An exposed leucine, set in a helix with a proline beside it and a short strand nearby, marks this site on 4a-hydroxytetrahydrobiopterin dehydratase from the Patescibacteria group. Our binder is a 121-residue nanobody.

Target: MPAPEKLSAHHCVPCEGGVDPLTREEFSVYLPQVSEWQIKEEKSLEREFVCENFKDAVAFINQIAQVAESEGHHPDLYLHDYKKIRVTLSTHAIKGLSVNDFVLAVKIDALRSAHS

Starting design: QVQLVESGGGLVQAGGSLRLSCAASGFTDDLLIMYWYRQAPGKEREWVAAILLRLGLTRYADSVKGRFTISRDNAKNTVYLQMNSLKPEDTAVYYCNVISLDSDGRPQQYWGQGTQVTVSA

The two are predicted to dock like this:
Amino acid sequence: MPAPEKLSAHHCVPCEGGVDPLTREEFSVYLPQVSEWQIKEEKSLEREFVCENFKDAVAFINQIAQVAESEGHHPDLYLHDYKKIRVTLSTHAIKGLSVNDFVLAVKIDALRSAHS
Amino acid sequence: QVQLVESGGGLVQAGGSLRLSCAASGFTDDLLIMYWYRQAPGKEREWVAAILLRLGLTRYADSVKGRFTISRDNAKNTVYLQMNSLKPEDTAVYYCNVISLDSDGRPQQYWGQGTQVTVSA
């Protein structure tokens, strides 16, 4: 059996309905790679990003959009308090978490790899 | 408070065996996975083995598969790494690492201080 694979080297794959969401035990192997994200009700990942200003926040949204389009998997994005972006990831077709949610979370983190 | 303590390291000849222990204390109910990692001098820390604590499912790095066995003692809140057929390239500091989720769903990661394993030719 291989090592826990780096999610950053993966790509999202189409997730049709008819498969079960990842269970807590199944997705727990990915948690070290998404440690800044919060698991919500075992159905979604959430992280809040604080940008420098409003212009930077809009630029960050556009960077996320480019990654999401290239992967074919899309987060919910909520810009609030002029520079804060709340990102929520889930797989609507299965009403829960898939590997795609974790792949995209890691790639979004890479856009802002340093918090400073 | 929360503490992971590795033990069982030492000096052993190639072909020999050691059993490492990782004793966990001060943890809440949400321990998910325990890993063993190792770090040789001048190298990055690398993954060795994992156990899903509730299900008992195990995984191993290819370099140790068939030689190392990870297990847990349900009575002692302790995880073990049985290392057989040791090679000089297994020389490293071995660390245990535990992943949990807190009540807010945030991942928490804890590391032990490490135990030295030295395998002589």

All structures and outcomes here are computed, not measured. Numbering runs sequentially along each chain, without an antibody scheme.

At the start, the binder's CDR1 and CDR2 loops lie against the target's helical stretch from R24 to P32. CDR3 covers that leucine, L31, and reaches the strand at Q38 and I39.

We begin with R59→A in CDR2, where the arginine only grazes the target's M1. Against the target, this form is predicted to perform far better than the start. Alanine makes no steady contact in this model, so the gain may come from removing a bulky, charged group near the target's N-terminus. We keep the mutation.

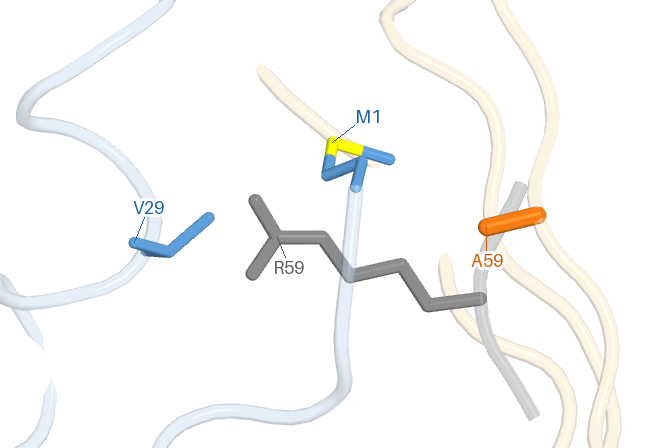
R59→A near target M1 and V29, with the old side chain gray, the new one orange and target residues blue. Only one of the repeated predictions is pictured each time, with dashes for its possible hydrogen bonds; the text counts only contacts that most of the models share.

L101→A shortens a CDR3 leucine that rests on the target's L31. The short version: predicted binding is far worse. No reliable pose emerges, suggesting that this hydrophobic contact anchors the loop. Leucine stays.

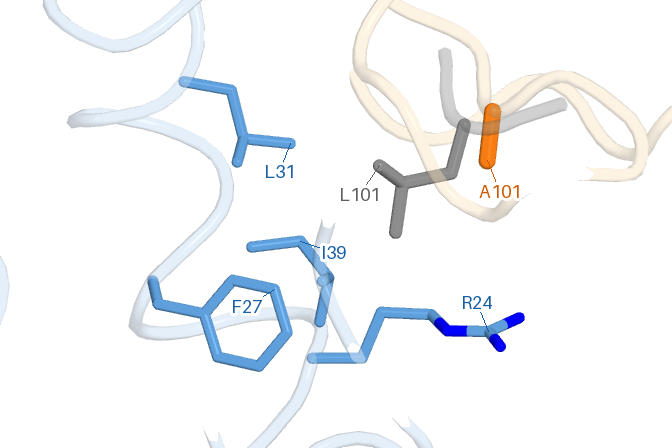
L101→A laid onto the earlier pose, with target R24, F27, L31 and I39.

Y35→D replaces a CDR1 tyrosine that now lies against the target's P4. With it, the binder is expected to bind less tightly. Aspartate finds no lasting partner, and the binder's D30 loses its salt bridge to target R24. A ring probably suits proline better than a charge does, so tyrosine remains.

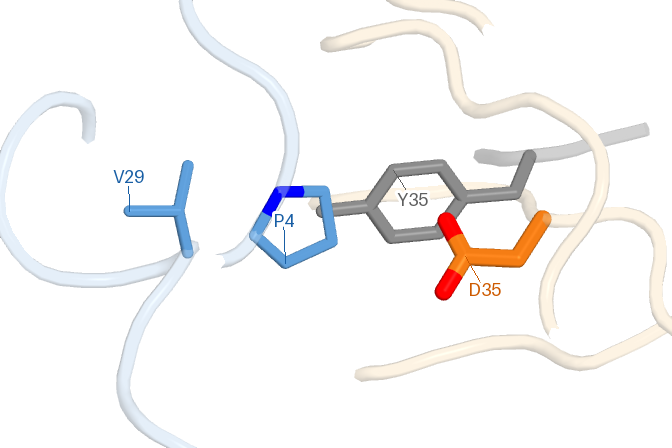
Y35→D beside target P4 and V29.

Q109→R changes a CDR3 glutamine that brushes the target's P32. The arginine form is predicted to perform far worse than the best design so far, and we drop it. It has no dependable pose, and so light an original contact does not explain the loss.

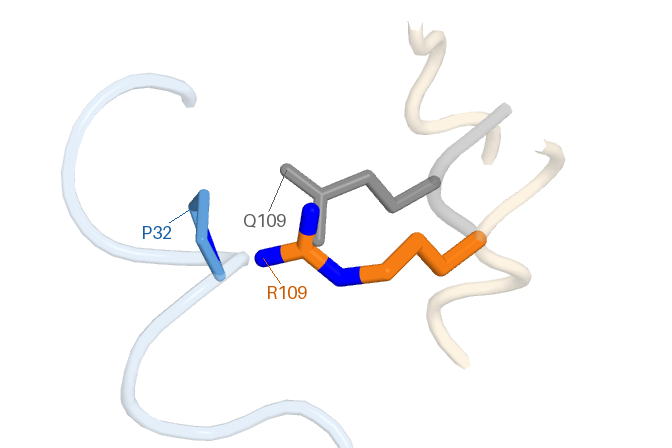
Q109→R beside target P32.

D104→R reverses the charge of a CDR3 residue that has a backbone hydrogen bond to the target's Q38. In brief, we expect worse binding. The bond survives, which points to charge or size as the cause. Aspartate stays.

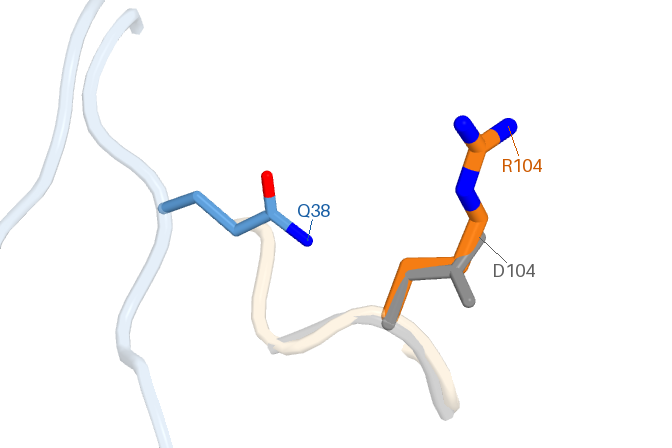
D104→R beside target Q38.

A50→W puts a large ring at a CDR2 position with no steady target contact. The modelled binder holds less tightly. Tryptophan reaches the target's V29, and binder residues 52 to 54 gain contacts with target E25, but fitting the ring may strain the interface. We retain alanine.

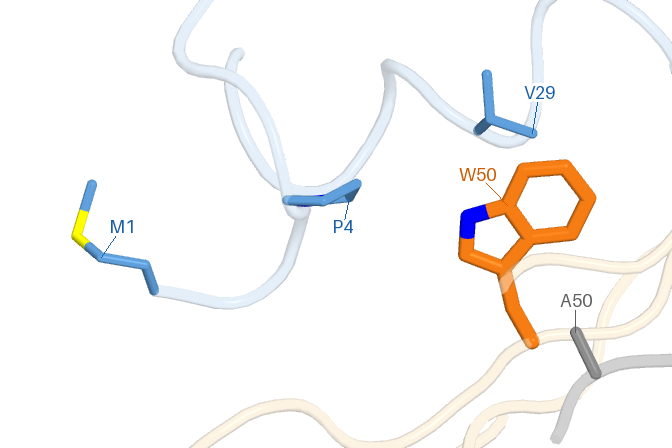
A50→W among target M1, P4 and V29.

Y35→H and L101→M together alter the residues lying on the target's P4 and L31, respectively. This form is computed to perform far worse than the best design so far and is set aside. Its pose is uncertain, and we cannot divide the blame between the mutations.

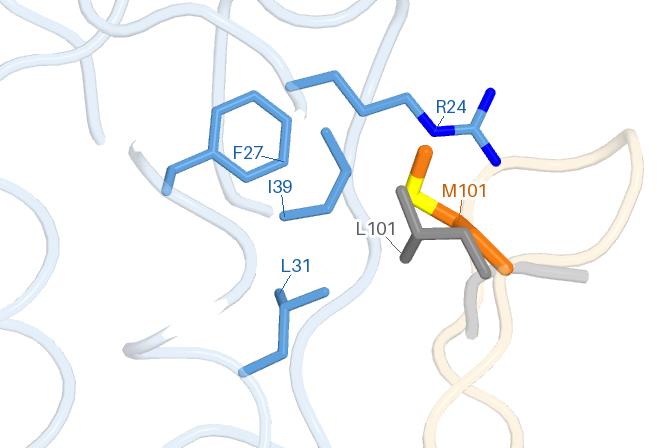
L101→M with target R24, F27, L31 and I39.

D104→L puts a hydrocarbon side chain on the residue bonded to target Q38. The prediction, in short, is worse binding. Leucine only skims Q38 and I39, and the hydrogen bond is gone. As with arginine, losing the negative charge may matter, and aspartate remains.

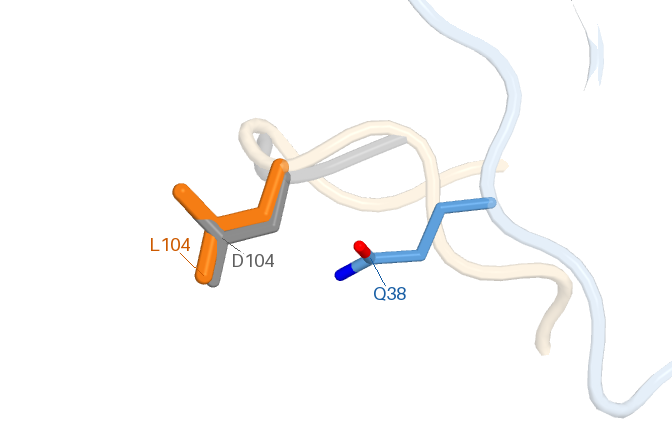
D104→L beside target Q38.

R54→Q comes with I99→V. In the best design so far, CDR2's R54 forms a salt bridge with target E25, while CDR3's I99 covers target L31 and P32. With both mutations, the binder is predicted to bind more tightly. Valine keeps the same partners, glutamine lies against E25 with a backbone hydrogen bond, and the binder's L55 gains such a bond too. Binder Q109 also settles onto P32. The loops may sit more snugly, though neither mutation can take sole credit. Both go forward.

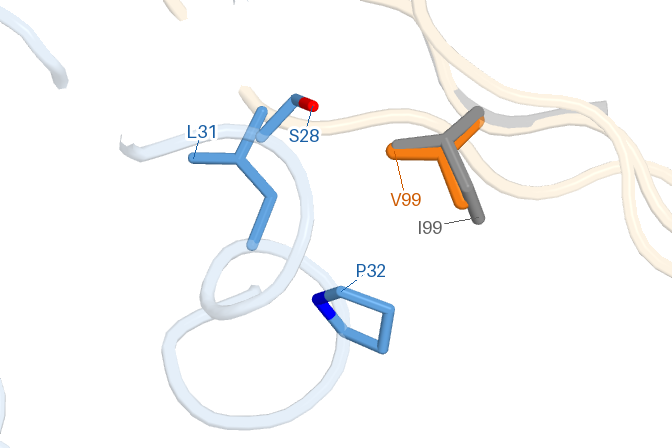
I99→V with target S28, L31 and P32.

L57→Y enlarges a CDR2 leucine that just reaches the target's P2. This form is predicted to perform on a par with the best design so far. Tyrosine leans on target M1, but a chain end is probably too mobile to offer much. We keep leucine.

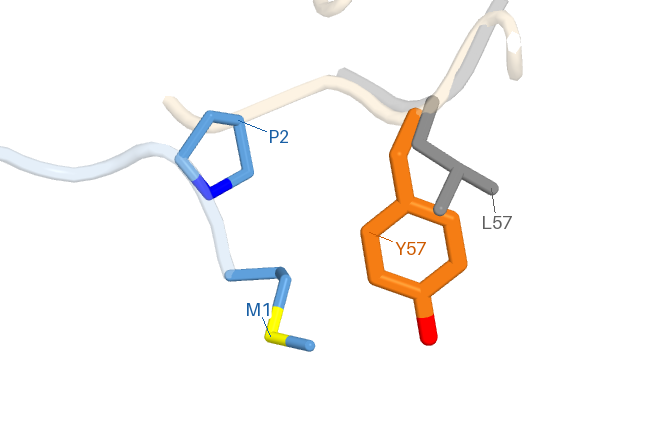
L57→Y near target M1 and P2.

L53→I reshapes a CDR2 side chain in faint contact with target E25. The short version: no real change is expected. Isoleucine has no steady partner, and binder L55 loses its backbone bond to E25, so both contacts seem dispensable. The mutation is not kept.

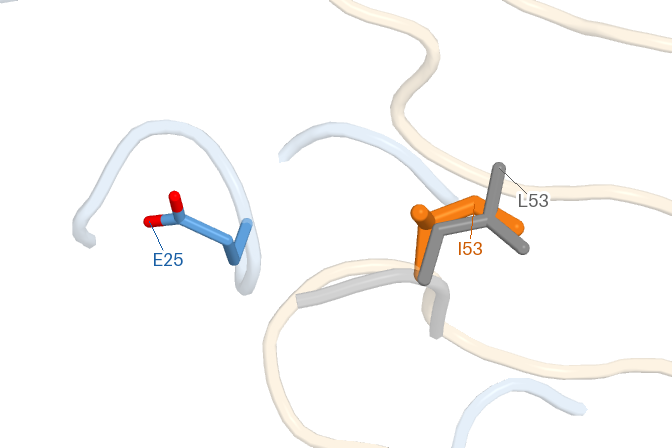
L53→I beside target E25.

I33→L moves the branch point of a CDR1 side chain resting on the target's P2. With it, the modelled binder holds more tightly. Leucine lies on target S28 and V29, while binder L101 trades target R24 for F27. The new shape probably seats the binder better on the helix, and we carry it forward.

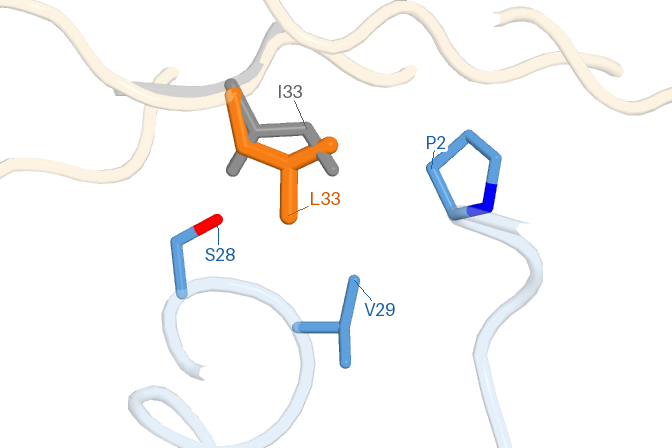
I33→L with target P2, S28 and V29.

L32→F enlarges the neighboring leucine, which sits against target R24 and S28. This form is predicted to perform far worse than the best design so far. Phenylalanine keeps R24 but loses S28, and binder L101 leaves target F27. The ring seems to fit poorly, so leucine stays.

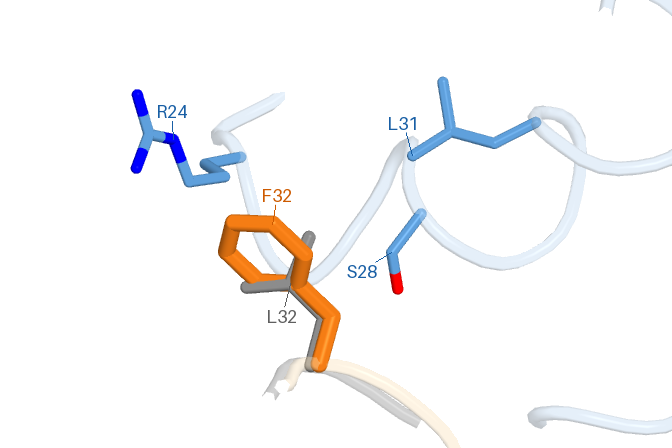
L32→F with target R24, S28 and L31.

L57→Y now comes with D104→E; the old residues graze target P2 and hydrogen-bond to target Q38, respectively. In brief, predicted binding is about the same. Tyrosine meets target M1, and glutamate preserves both the backbone bond and the charge, consistent with a preference for an acid. Neither is adopted.

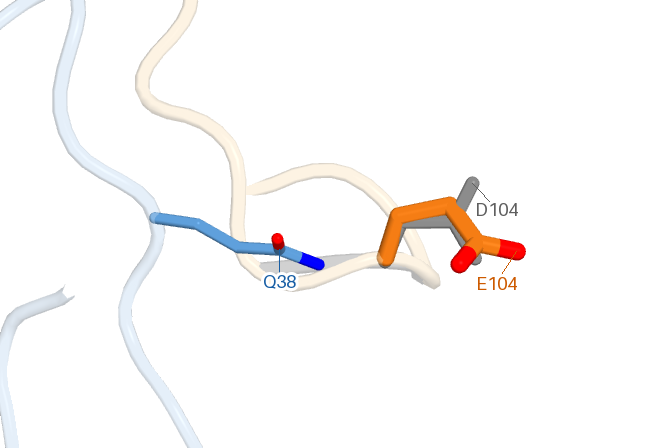
D104→E beside target Q38.

L32→A and Y35→A trim the leucine on target R24 and S28 and the tyrosine on target P4. With the pair, the binder is expected to bind far less tightly. Neither alanine holds a contact, and binder residues 50, 52 and 59 come off target P2. Lost packing is the likely cause, though each mutation's share is unknown. We discard both.

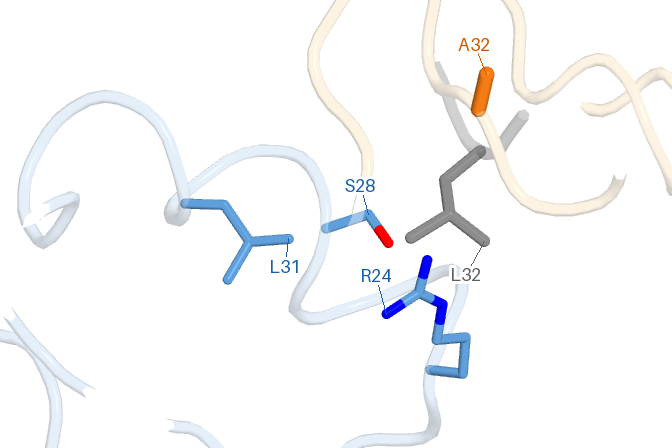
L32→A with target R24, S28 and L31.

D104→N neutralizes the residue bonded to target Q38 while nearly preserving its shape. This form is computed to perform worse than the best design so far. The pose shifts, leaving asparagine in glancing contact with target V19. Negative charge is the explanation that fits every variant here, although no salt bridge accounts for it. Aspartate stays.

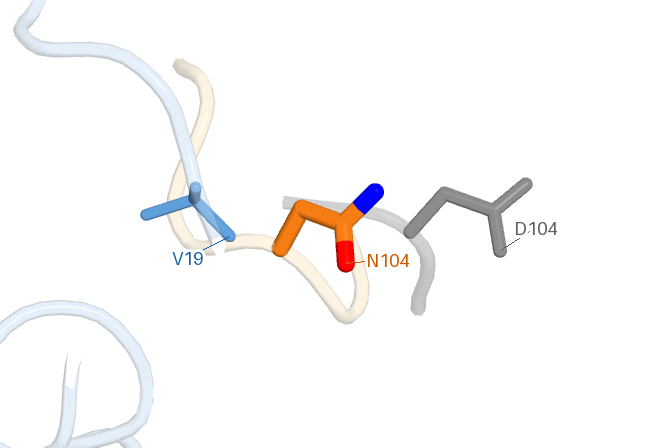
D104→N near target V19, with the old binder laid onto the new pose.

L57→Y returns alone, now with L33 in place, again replacing a leucine that brushes target P2. The short version: no predicted change. This time tyrosine also merely brushes P2, suggesting a peripheral position, and we leave it as leucine.

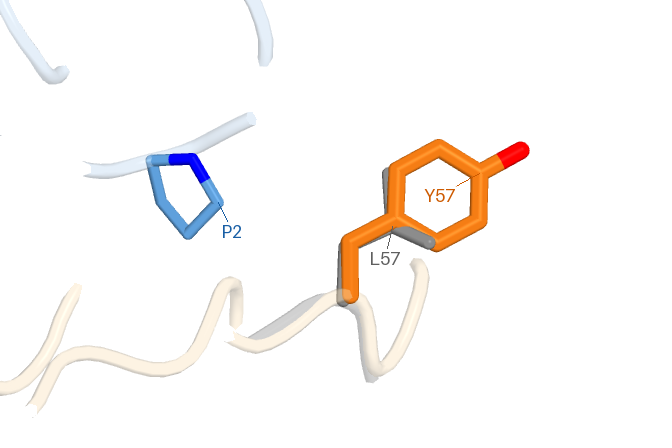
L57→Y beside target P2.

V99→F and R106→T change the valine on target L31 and P32 and a CDR3 arginine lying along target Q38. With them, the binder is predicted to bind less tightly. Phenylalanine keeps valine's partners, but threonine only skims target S35, W37 and Q38. Binder L101 and Q109 lose target I39 and P32, respectively. Crowding, a looser hold on the strand, or both could be responsible, and neither mutation is kept.

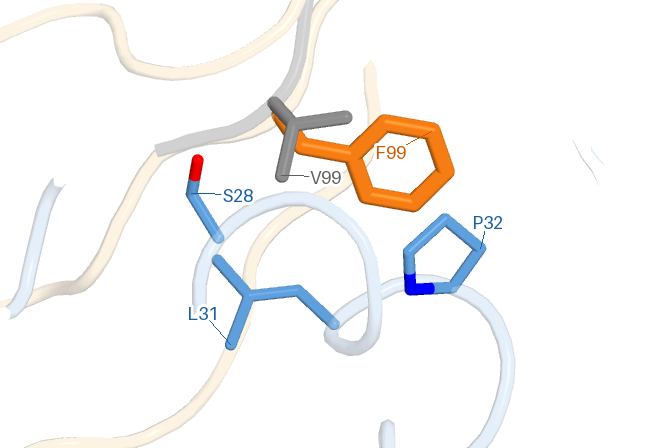
V99→F with target S28, L31 and P32.

The best design overall carries I33→L, R54→Q, R59→A and I99→V. It is predicted to bind far better than the start, with a confidently modelled interface.

Final design: QVQLVESGGGLVQAGGSLRLSCAASGFTDDLLLMYWYRQAPGKEREWVAAILLQLGLTAYADSVKGRFTISRDNAKNTVYLQMNSLKPEDTAVYYCNVVSLDSDGRPQQYWGQGTQVTVSA

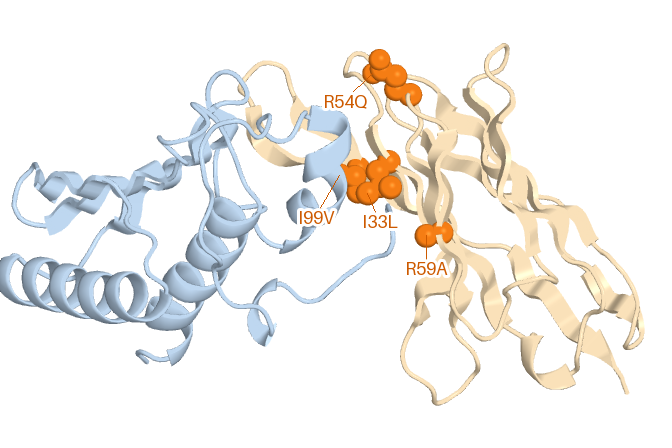
The final complex, with the target pale blue, the binder pale orange and the side chains that differ from the start as orange spheres.

What does this target want? The predictions favor medium-sized aliphatic side chains along its helix: binder leucines at 32, 33 and 101, and valine at 99, covering target R24, F27, S28, V29, L31 and P32. Near the target's N-terminus, they favor tyrosine at binder position 35 and a small alanine at 59.

Polar contacts border this patch. Binder D30 pairs with target R24, Q54 (tested only alongside V99) meets target E25, and the binder's 104–105 segment makes backbone bonds to the target's strand, with an acid preferred at 104. Binder positions 53 and 57 tolerate the mutations tried. The predictions argue against large rings at 32 or 50, alanine at 101, aspartate at 35, and arginine at 59 or 109.